Tuning a helical minibinder against a Lonsdalea phage tail assembly protein

This site on a phage tail assembly protein from Lonsdalea posed a problem of mixed chemistry. Its helices displayed leucine, methionine and aromatic side chains alongside lysine, aspartate and serine. A binder had to cover the oily surface without stranding the neighboring polar groups away from water or a partner.

Target sequence: MSDSEKYLLQFPYTTPAGERLTELTLRRLKAKDLKAVMKLTDNASDWDSLLLARASNMVPEDLDEMDLADFMELSKRFQKLSGVAKSEGTDGSTGAAGEVVSVSAE

Starting 88-residue minibinder: PSEEERMREIIREVMEEAAEIFIRRTKESGEADEDELLEFLWAYRGRAMERLVKRGFTDFDLIKQLASETFLEYLEMAEEELRRLAAQ

Computed backbone of the complex, before any changes:
Amino acid sequence: MSDSEKYLLQFPYTTPAGERLTELTLRRLKAKDLKAVMKLTDNASDWDSLLLARASNMVPEDLDEMDLADFMELSKRFQKLSGVAKSEGTDGSTGAAGEVVSVSAE
Amino acid sequence: PSEEERMREIIREVMEEAAEIFIRRTKESGEADEDELLEFLWAYRGRAMERLVKRGFTDFDLIKQLASETFLEYLEMAEEELRRLAAQ
Repeated sequence: MSDSEKYLLQFPYTTPAGERLTELTLRRLKAKDLKAVMKLTDNASDWDSLLLARASNMVPEDLDEMDLADFMELSKRFQKLSGVAKSEGTDGSTGAAGEVVSVSAE
Repeated sequence: PSEEERMREIIREVMEEAAEIFIRRTKESGEADEDELLEFLWAYRGRAMERLVKRGFTDFDLIKQLASETFLEYLEMAEEELRRLAAQ
């Protein structure tokens, strides 16, 4: 069972603790992770960083120096929690583009 | 309109589409799951943020804040509508 994956940073960086970060190991996030983060803070701008910290098992402060390109790519991956979300605004009859009217195993 | 209001308008359009799609799908299937609604709207929040970045908006903290606020508004509205449909 592989519910985690490695993401190689385009722009490695050094954390505040002085550690060189070149890759992240990411687990899949679930609706409960999002709910937990939303209850943890009223500052909604922190939600993405907190989710990434949960997925990578890192403290949020270690992510502060991440390049925006890497952060945006990771945020895109978290937009599909658990991997069960259909593609946005399109029929789910294909694996690449979900159509709303196709709600079952097509 | 201010830059912030332009950003909200873009996010609102995306999130409204998402809510309408999910509610229509629920009416057609007769089946709704609150976790599925949450995941669906979260995906569209991400799409809205990508659209803002593509349009050249660069204040990422503001993008995240506005997208999350609008996401919550539409989540609450959609949950209420689904409860209304279940009561029919």

All structures and outcomes were computed rather than measured.

The starting binder met the target with its second and third helices. On helix 2, Trp42 lay among the target's Leu34, Trp47 and Leu51, while Asp35 and Arg45 formed salt bridges with target Lys35 and Asp48. Helix 3 contributed the nonpolar Phe60, Phe71 and Leu72. Each step modified the template, meaning the best design so far, and was compared with it.

Step 1. Binder Ala43 to Asp had no appreciable effect on predicted binding. This helix 2 alanine only grazed target Gln79 and Glu88, and aspartate likewise grazed Gln79 and Lys80. So peripheral a charge could probably stay in water. The template was unchanged.

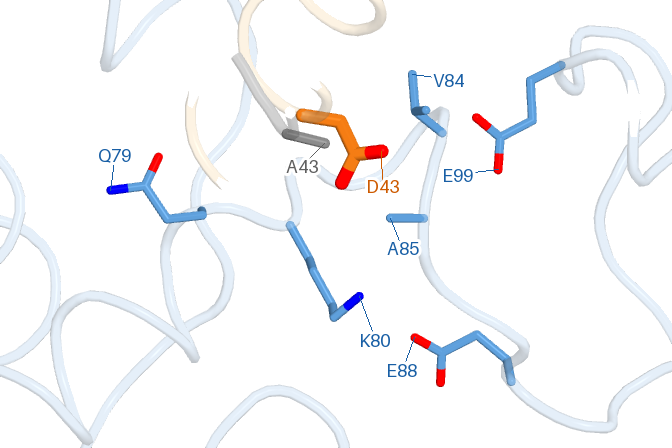
Binder Ala43 (gray) to Asp (orange), with target residues including Gln79, Lys80 and Glu88 in blue. In every panel, a dashed line is a polar contact in that particular model; the text counts only contacts that most of the models share.

Step 2. With Trp42 changed to Val, the binder was predicted to fall far short of the template. Besides its nonpolar neighbors, the tryptophan had touched target Gln79 and hydrogen-bonded to the backbone of Phe78. The valine variant could not be placed reliably, probably because so small a side chain left much of that space empty. Trp42 stayed.

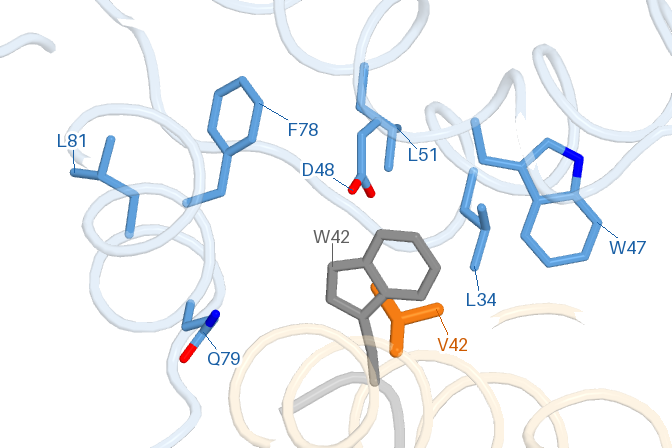
Binder Trp42 to Val, with target Leu34, Trp47, Leu51 and Phe78.

Step 3. In a word, the prediction for binder Arg45 to Lys with Glu50 to Asp was neutral. On helix 2, lysine preserved the salt bridge to target Asp48, while the shorter aspartate lost contact with target Lys76. The binder shifted, and its Trp42 traded target Gln79 for Asp48. Neither substitution was kept.

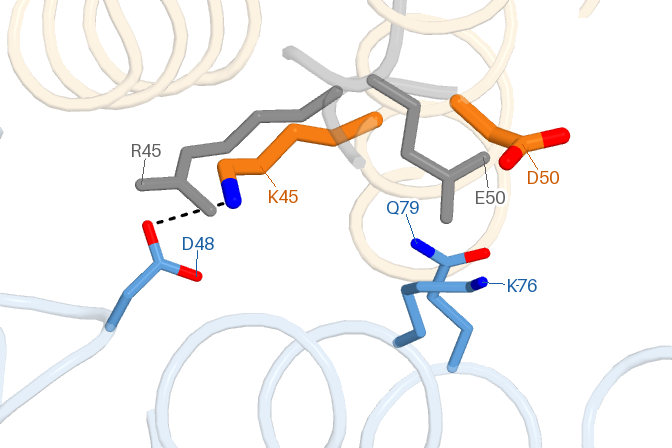
Binder Arg45 to Lys and Glu50 to Asp, with target Asp48, Lys76 and Gln79.

Step 4. Binder Ser68 to Ile seemed to hurt modelled binding badly. The helix 3 serine had rested against target Ala44 and Trp47, and with isoleucine no dependable complex emerged. The likely explanation was a gap too narrow for a branched side chain. The substitution was dropped.

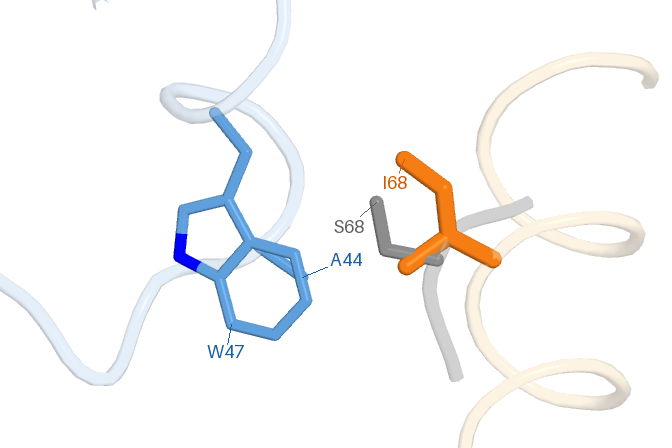
Binder Ser68 to Ile, with target Ala44 and Trp47.

Step 5. Binder Glu39 to Met with Phe60 to Tyr had essentially no effect on computed binding. On helix 2, methionine extended a contact with target Ala31 to Lys30 and Leu34. Tyrosine kept the phenylalanine's target partners, Leu68, Phe71 and Met72. The binder moved and its Trp42 lost target Gln79. The template stood.

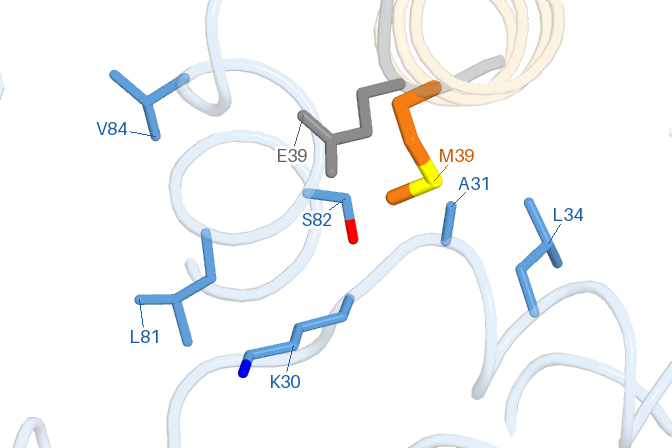
Binder Glu39 to Met, with target Lys30, Ala31 and Leu34.

Step 6. When it carried Glu39 to Val and Leu72 to Trp, the binder was expected to trail the template by a wide margin. The original residues had touched target Ala31 and Trp47, respectively, but the variant's placement was uncertain. The new tryptophan may have crowded Trp47, although either substitution could have been responsible. Both were discarded.

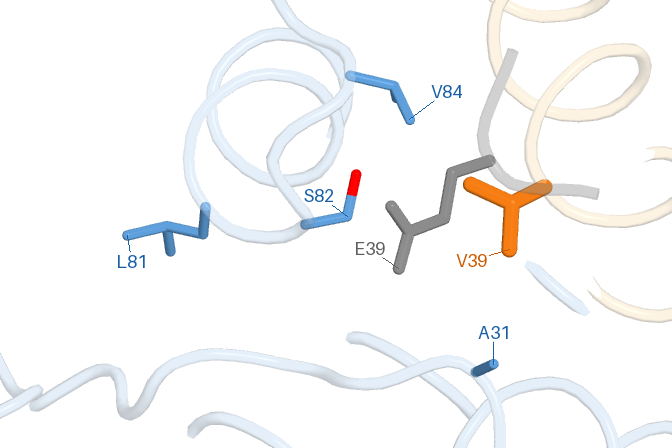
Binder Glu39 to Val, with target Ala31, Leu81, Ser82 and Val84.

Step 7. For binder Trp42 to Phe with Gly46 to Gln, the predicted verdict was better. In a shifted complex, phenylalanine kept target Leu34 and Leu51 but gave up the tryptophan's other contacts. One turn along helix 2, glycine had only skimmed target Gln79, whereas glutamine lay against it and hydrogen-bonded to the backbone of Ser75. The smaller ring may have made room for its longer neighbor, but neither was tested alone. Both entered the template.

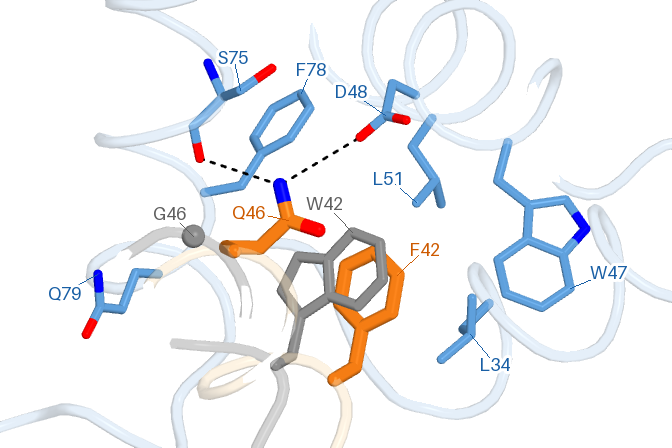
Binder Trp42 to Phe and Gly46 to Gln, with target Leu34, Leu51, Ser75 and Gln79.

Step 8. Binder Gln65 to Ser seemed not to matter for predicted binding. Either side chain on helix 3 merely brushed target Ser45, so there was probably little to lose. Binder Ala43 gained contact with target Gln79, but the template remained as it was.

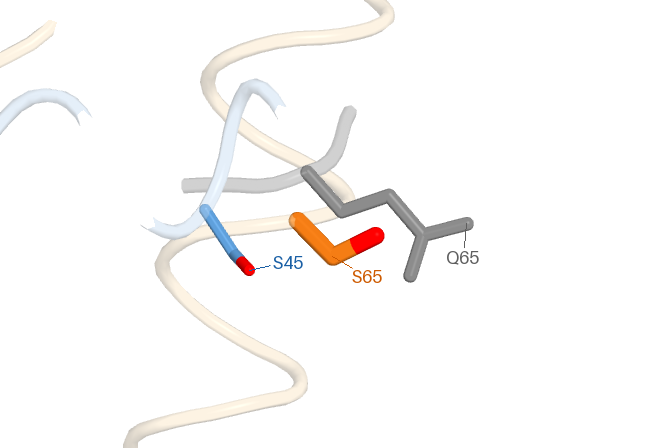
Binder Gln65 to Ser, with target Ser45.

Step 9. Binder Leu38 to Trp with Met49 to Asn was computed to be strongly unfavorable. On helix 2, leucine had nestled against target Leu34 and Lys35, while methionine had just reached Asp48. The variant gave no trustworthy arrangement. An oversized ring was a plausible cause, though replacing methionine with a polar residue could also have contributed. Neither was retained.

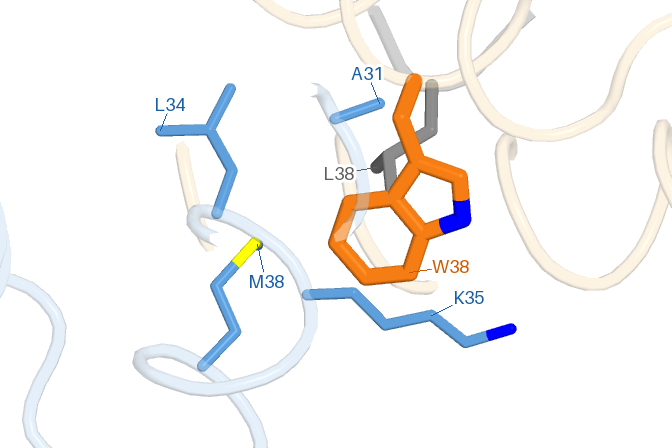
Binder Leu38 to Trp, with target Ala31, Leu34, Lys35 and Met38.

Step 10. With Phe42 to Val and Ser68 to Val included, the binder was predicted to underperform the template severely. Phenylalanine had covered target Leu34 and Leu51, and serine had sat against Ala44 and Trp47, hydrogen-bonding to the Ala44 backbone. No reliable complex was found. The pair probably combined the cavity of step 2 with the crowding of step 4, and it was dropped.

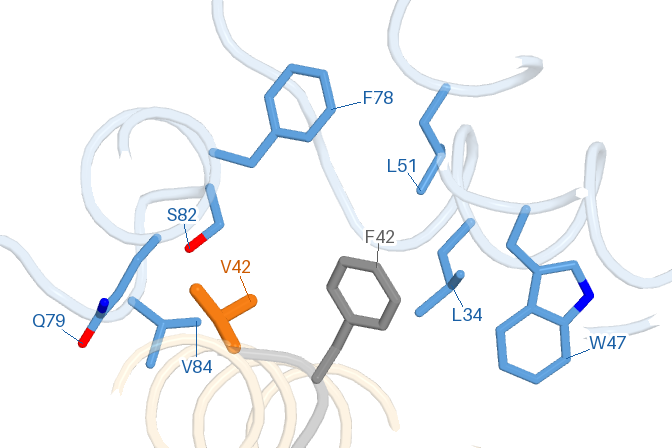
Binder Phe42 to Val, overlaid on the earlier design's pose, with target Leu34, Trp47 and Leu51.

Step 11. Binder Arg47 to Thr with Phe71 to Val was, in a word, worse for predicted binding. Threonine on helix 2 lost the arginine's faint contacts with target Gln79 and Glu88. Valine still met target Trp47, though probably less fully than a ring. The binder shifted, and its Gln46 exchanged the backbone hydrogen bond for contact with target Ser75 and Lys76. The two effects could not be separated, and neither substitution was kept.

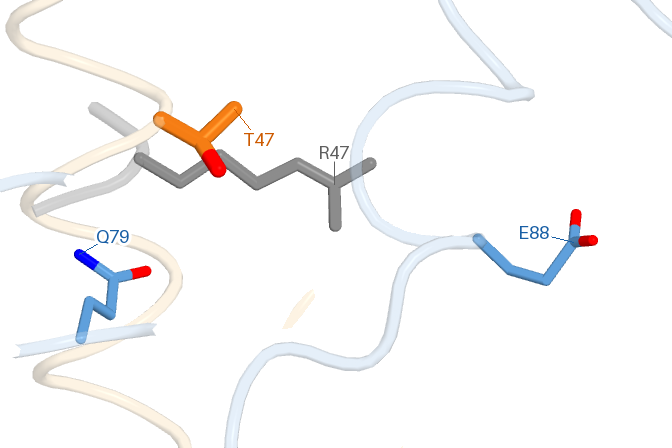
Binder Arg47 to Thr, with target Gln79 and Glu88.

Step 12. Binder Arg45 to His with Ser68 to His appeared to damage modelled binding greatly. The variant had no dependable placement. Histidine, usually uncharged, was probably a poor replacement in the salt bridge to target Asp48, and its ring may have been too large beside target Ala44 and Trp47. The template was unchanged.

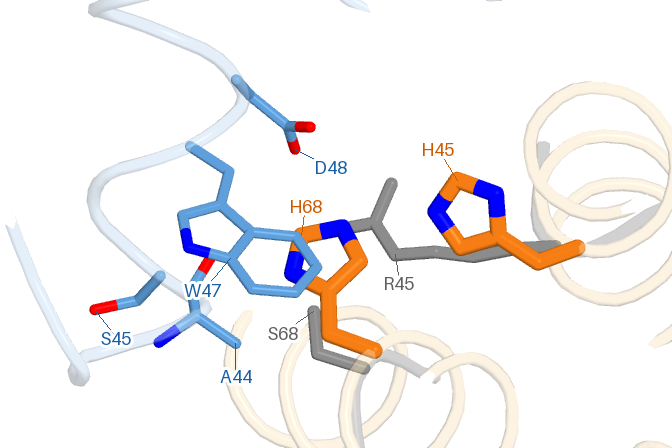
Binder Arg45 to His and Ser68 to His, with target Ala44, Ser45, Trp47 and Asp48.

Step 13. Binder Arg47 to Lys with Lys64 to Glu had little or no predicted effect. Position 47 remained peripheral. On helix 3, glutamate kept the lysine's contacts with target Ser45 and Asp48, despite bringing two negative charges close together. The contacts did not explain this tolerance. Neither substitution was carried forward.

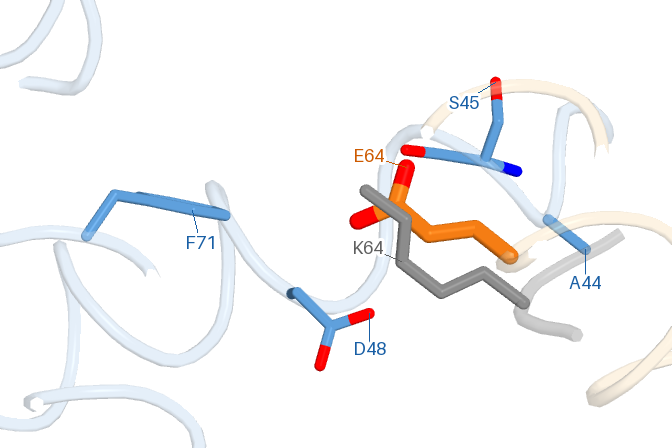
Binder Lys64 to Glu, with target Ala44, Ser45 and Asp48.

Step 14. With Lys64 changed to His, the binder was expected to underperform the template. Histidine hydrogen-bonded to target Asp48 but lost Ser45, and binder Val53 parted from target Met72. Since glutamate had been tolerated, a flexible chain may have mattered more here than positive charge. Lys64 stayed.

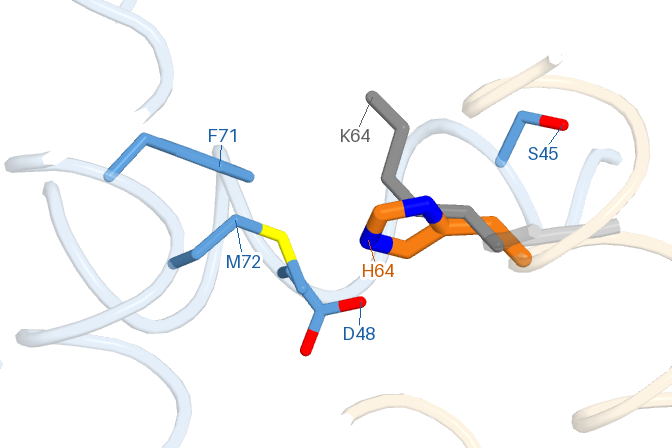
Binder Lys64 to His, with target Ser45, Asp48 and Met72.

Step 15. One word summed up the prediction for binder Glu39 to Met with Ser68 to Gly: better. Methionine gave up a hydrogen bond to the target's Ala31 backbone but spread across Lys30, Ala31 and Leu34. Glycine lost the serine's hydrogen bond and only grazed target Ala44 and Trp47. Elsewhere, binder Arg45 bonded to the Ala44 backbone, binder Ala43 met target Gln79, and binder Gln46 lost its bond to the target's Ser75 backbone. Met39 had been part of a neutral pair in step 5, so glycine or the altered template may have made the difference. Both substitutions joined the template.

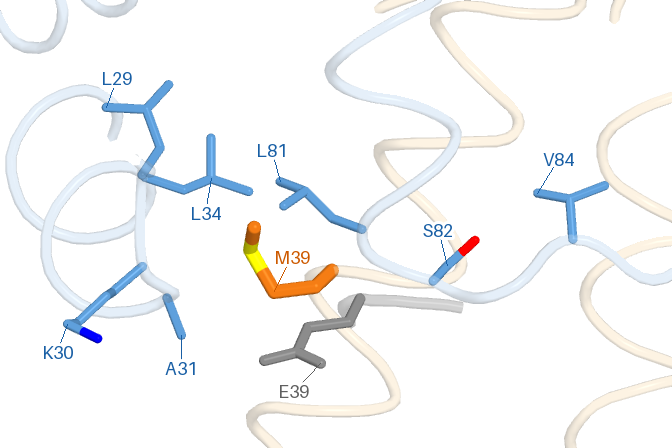
Binder Glu39 to Met, with target Leu29, Lys30, Ala31 and Leu34.

Step 16. Binder Gln46 to Met seemed to help predicted binding. In the current template, glutamine had hydrogen-bonded to target Asp48 and Ser75, whereas methionine lay against Ser75 and Phe78. Binder Met39 and Phe42 also reached Phe78, and Phe42 gained target Trp47, although binder Val53 lost target Met72. A more continuous hydrophobic cluster apparently outweighed the lost hydrogen bonds. Met46 was kept.

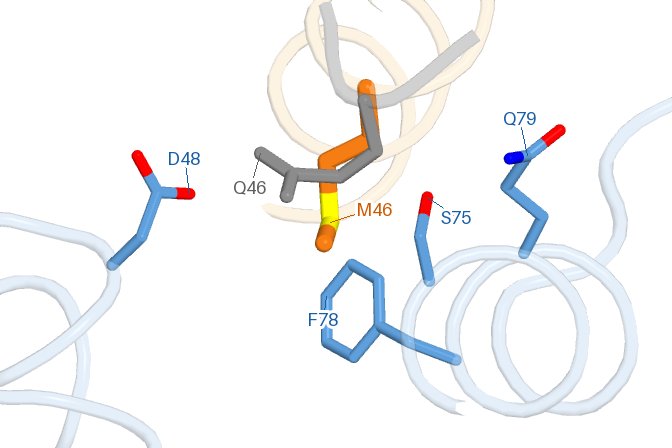
Binder Gln46 to Met, with target Asp48, Ser75, Phe78 and Gln79.

The best design came from step 16 and carried Glu39 to Met, Trp42 to Phe, Gly46 to Met and Ser68 to Gly. It was predicted to bind far better than the start, with a confidently modelled interface.

Final sequence: PSEEERMREIIREVMEEAAEIFIRRTKESGEADEDELLMFLFAYRMRAMERLVKRGFTDFDLIKQLAGETFLEYLEMAEEELRRLAAQ

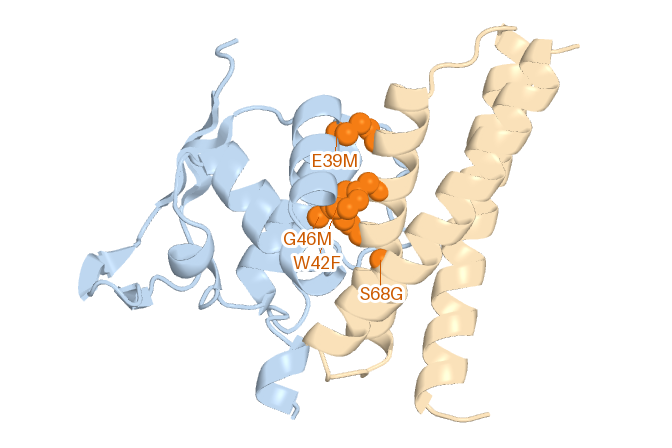
The final complex, with the target pale blue, the binder pale orange and side chains differing from the start as orange spheres.

The predictions favored a nonpolar face on binder helix 2, with an aromatic ring at 42 flanked by flexible methionines at 39 and 46, together covering target Leu34, Trp47, Leu51 and Phe78. Binder Leu38, Phe60, Phe71 and Leu72 extended that surface, while Asp35 and Arg45 paired with target Lys35 and Asp48. On helix 3, the predictions preferred a very small residue at 68 and a flexible one at 64. They disfavored valine at 42, bulk or branching at 68 and histidine at 64. Tryptophan at 38 or 72 and valine at 71 also looked worth avoiding, although that evidence came only from paired substitutions.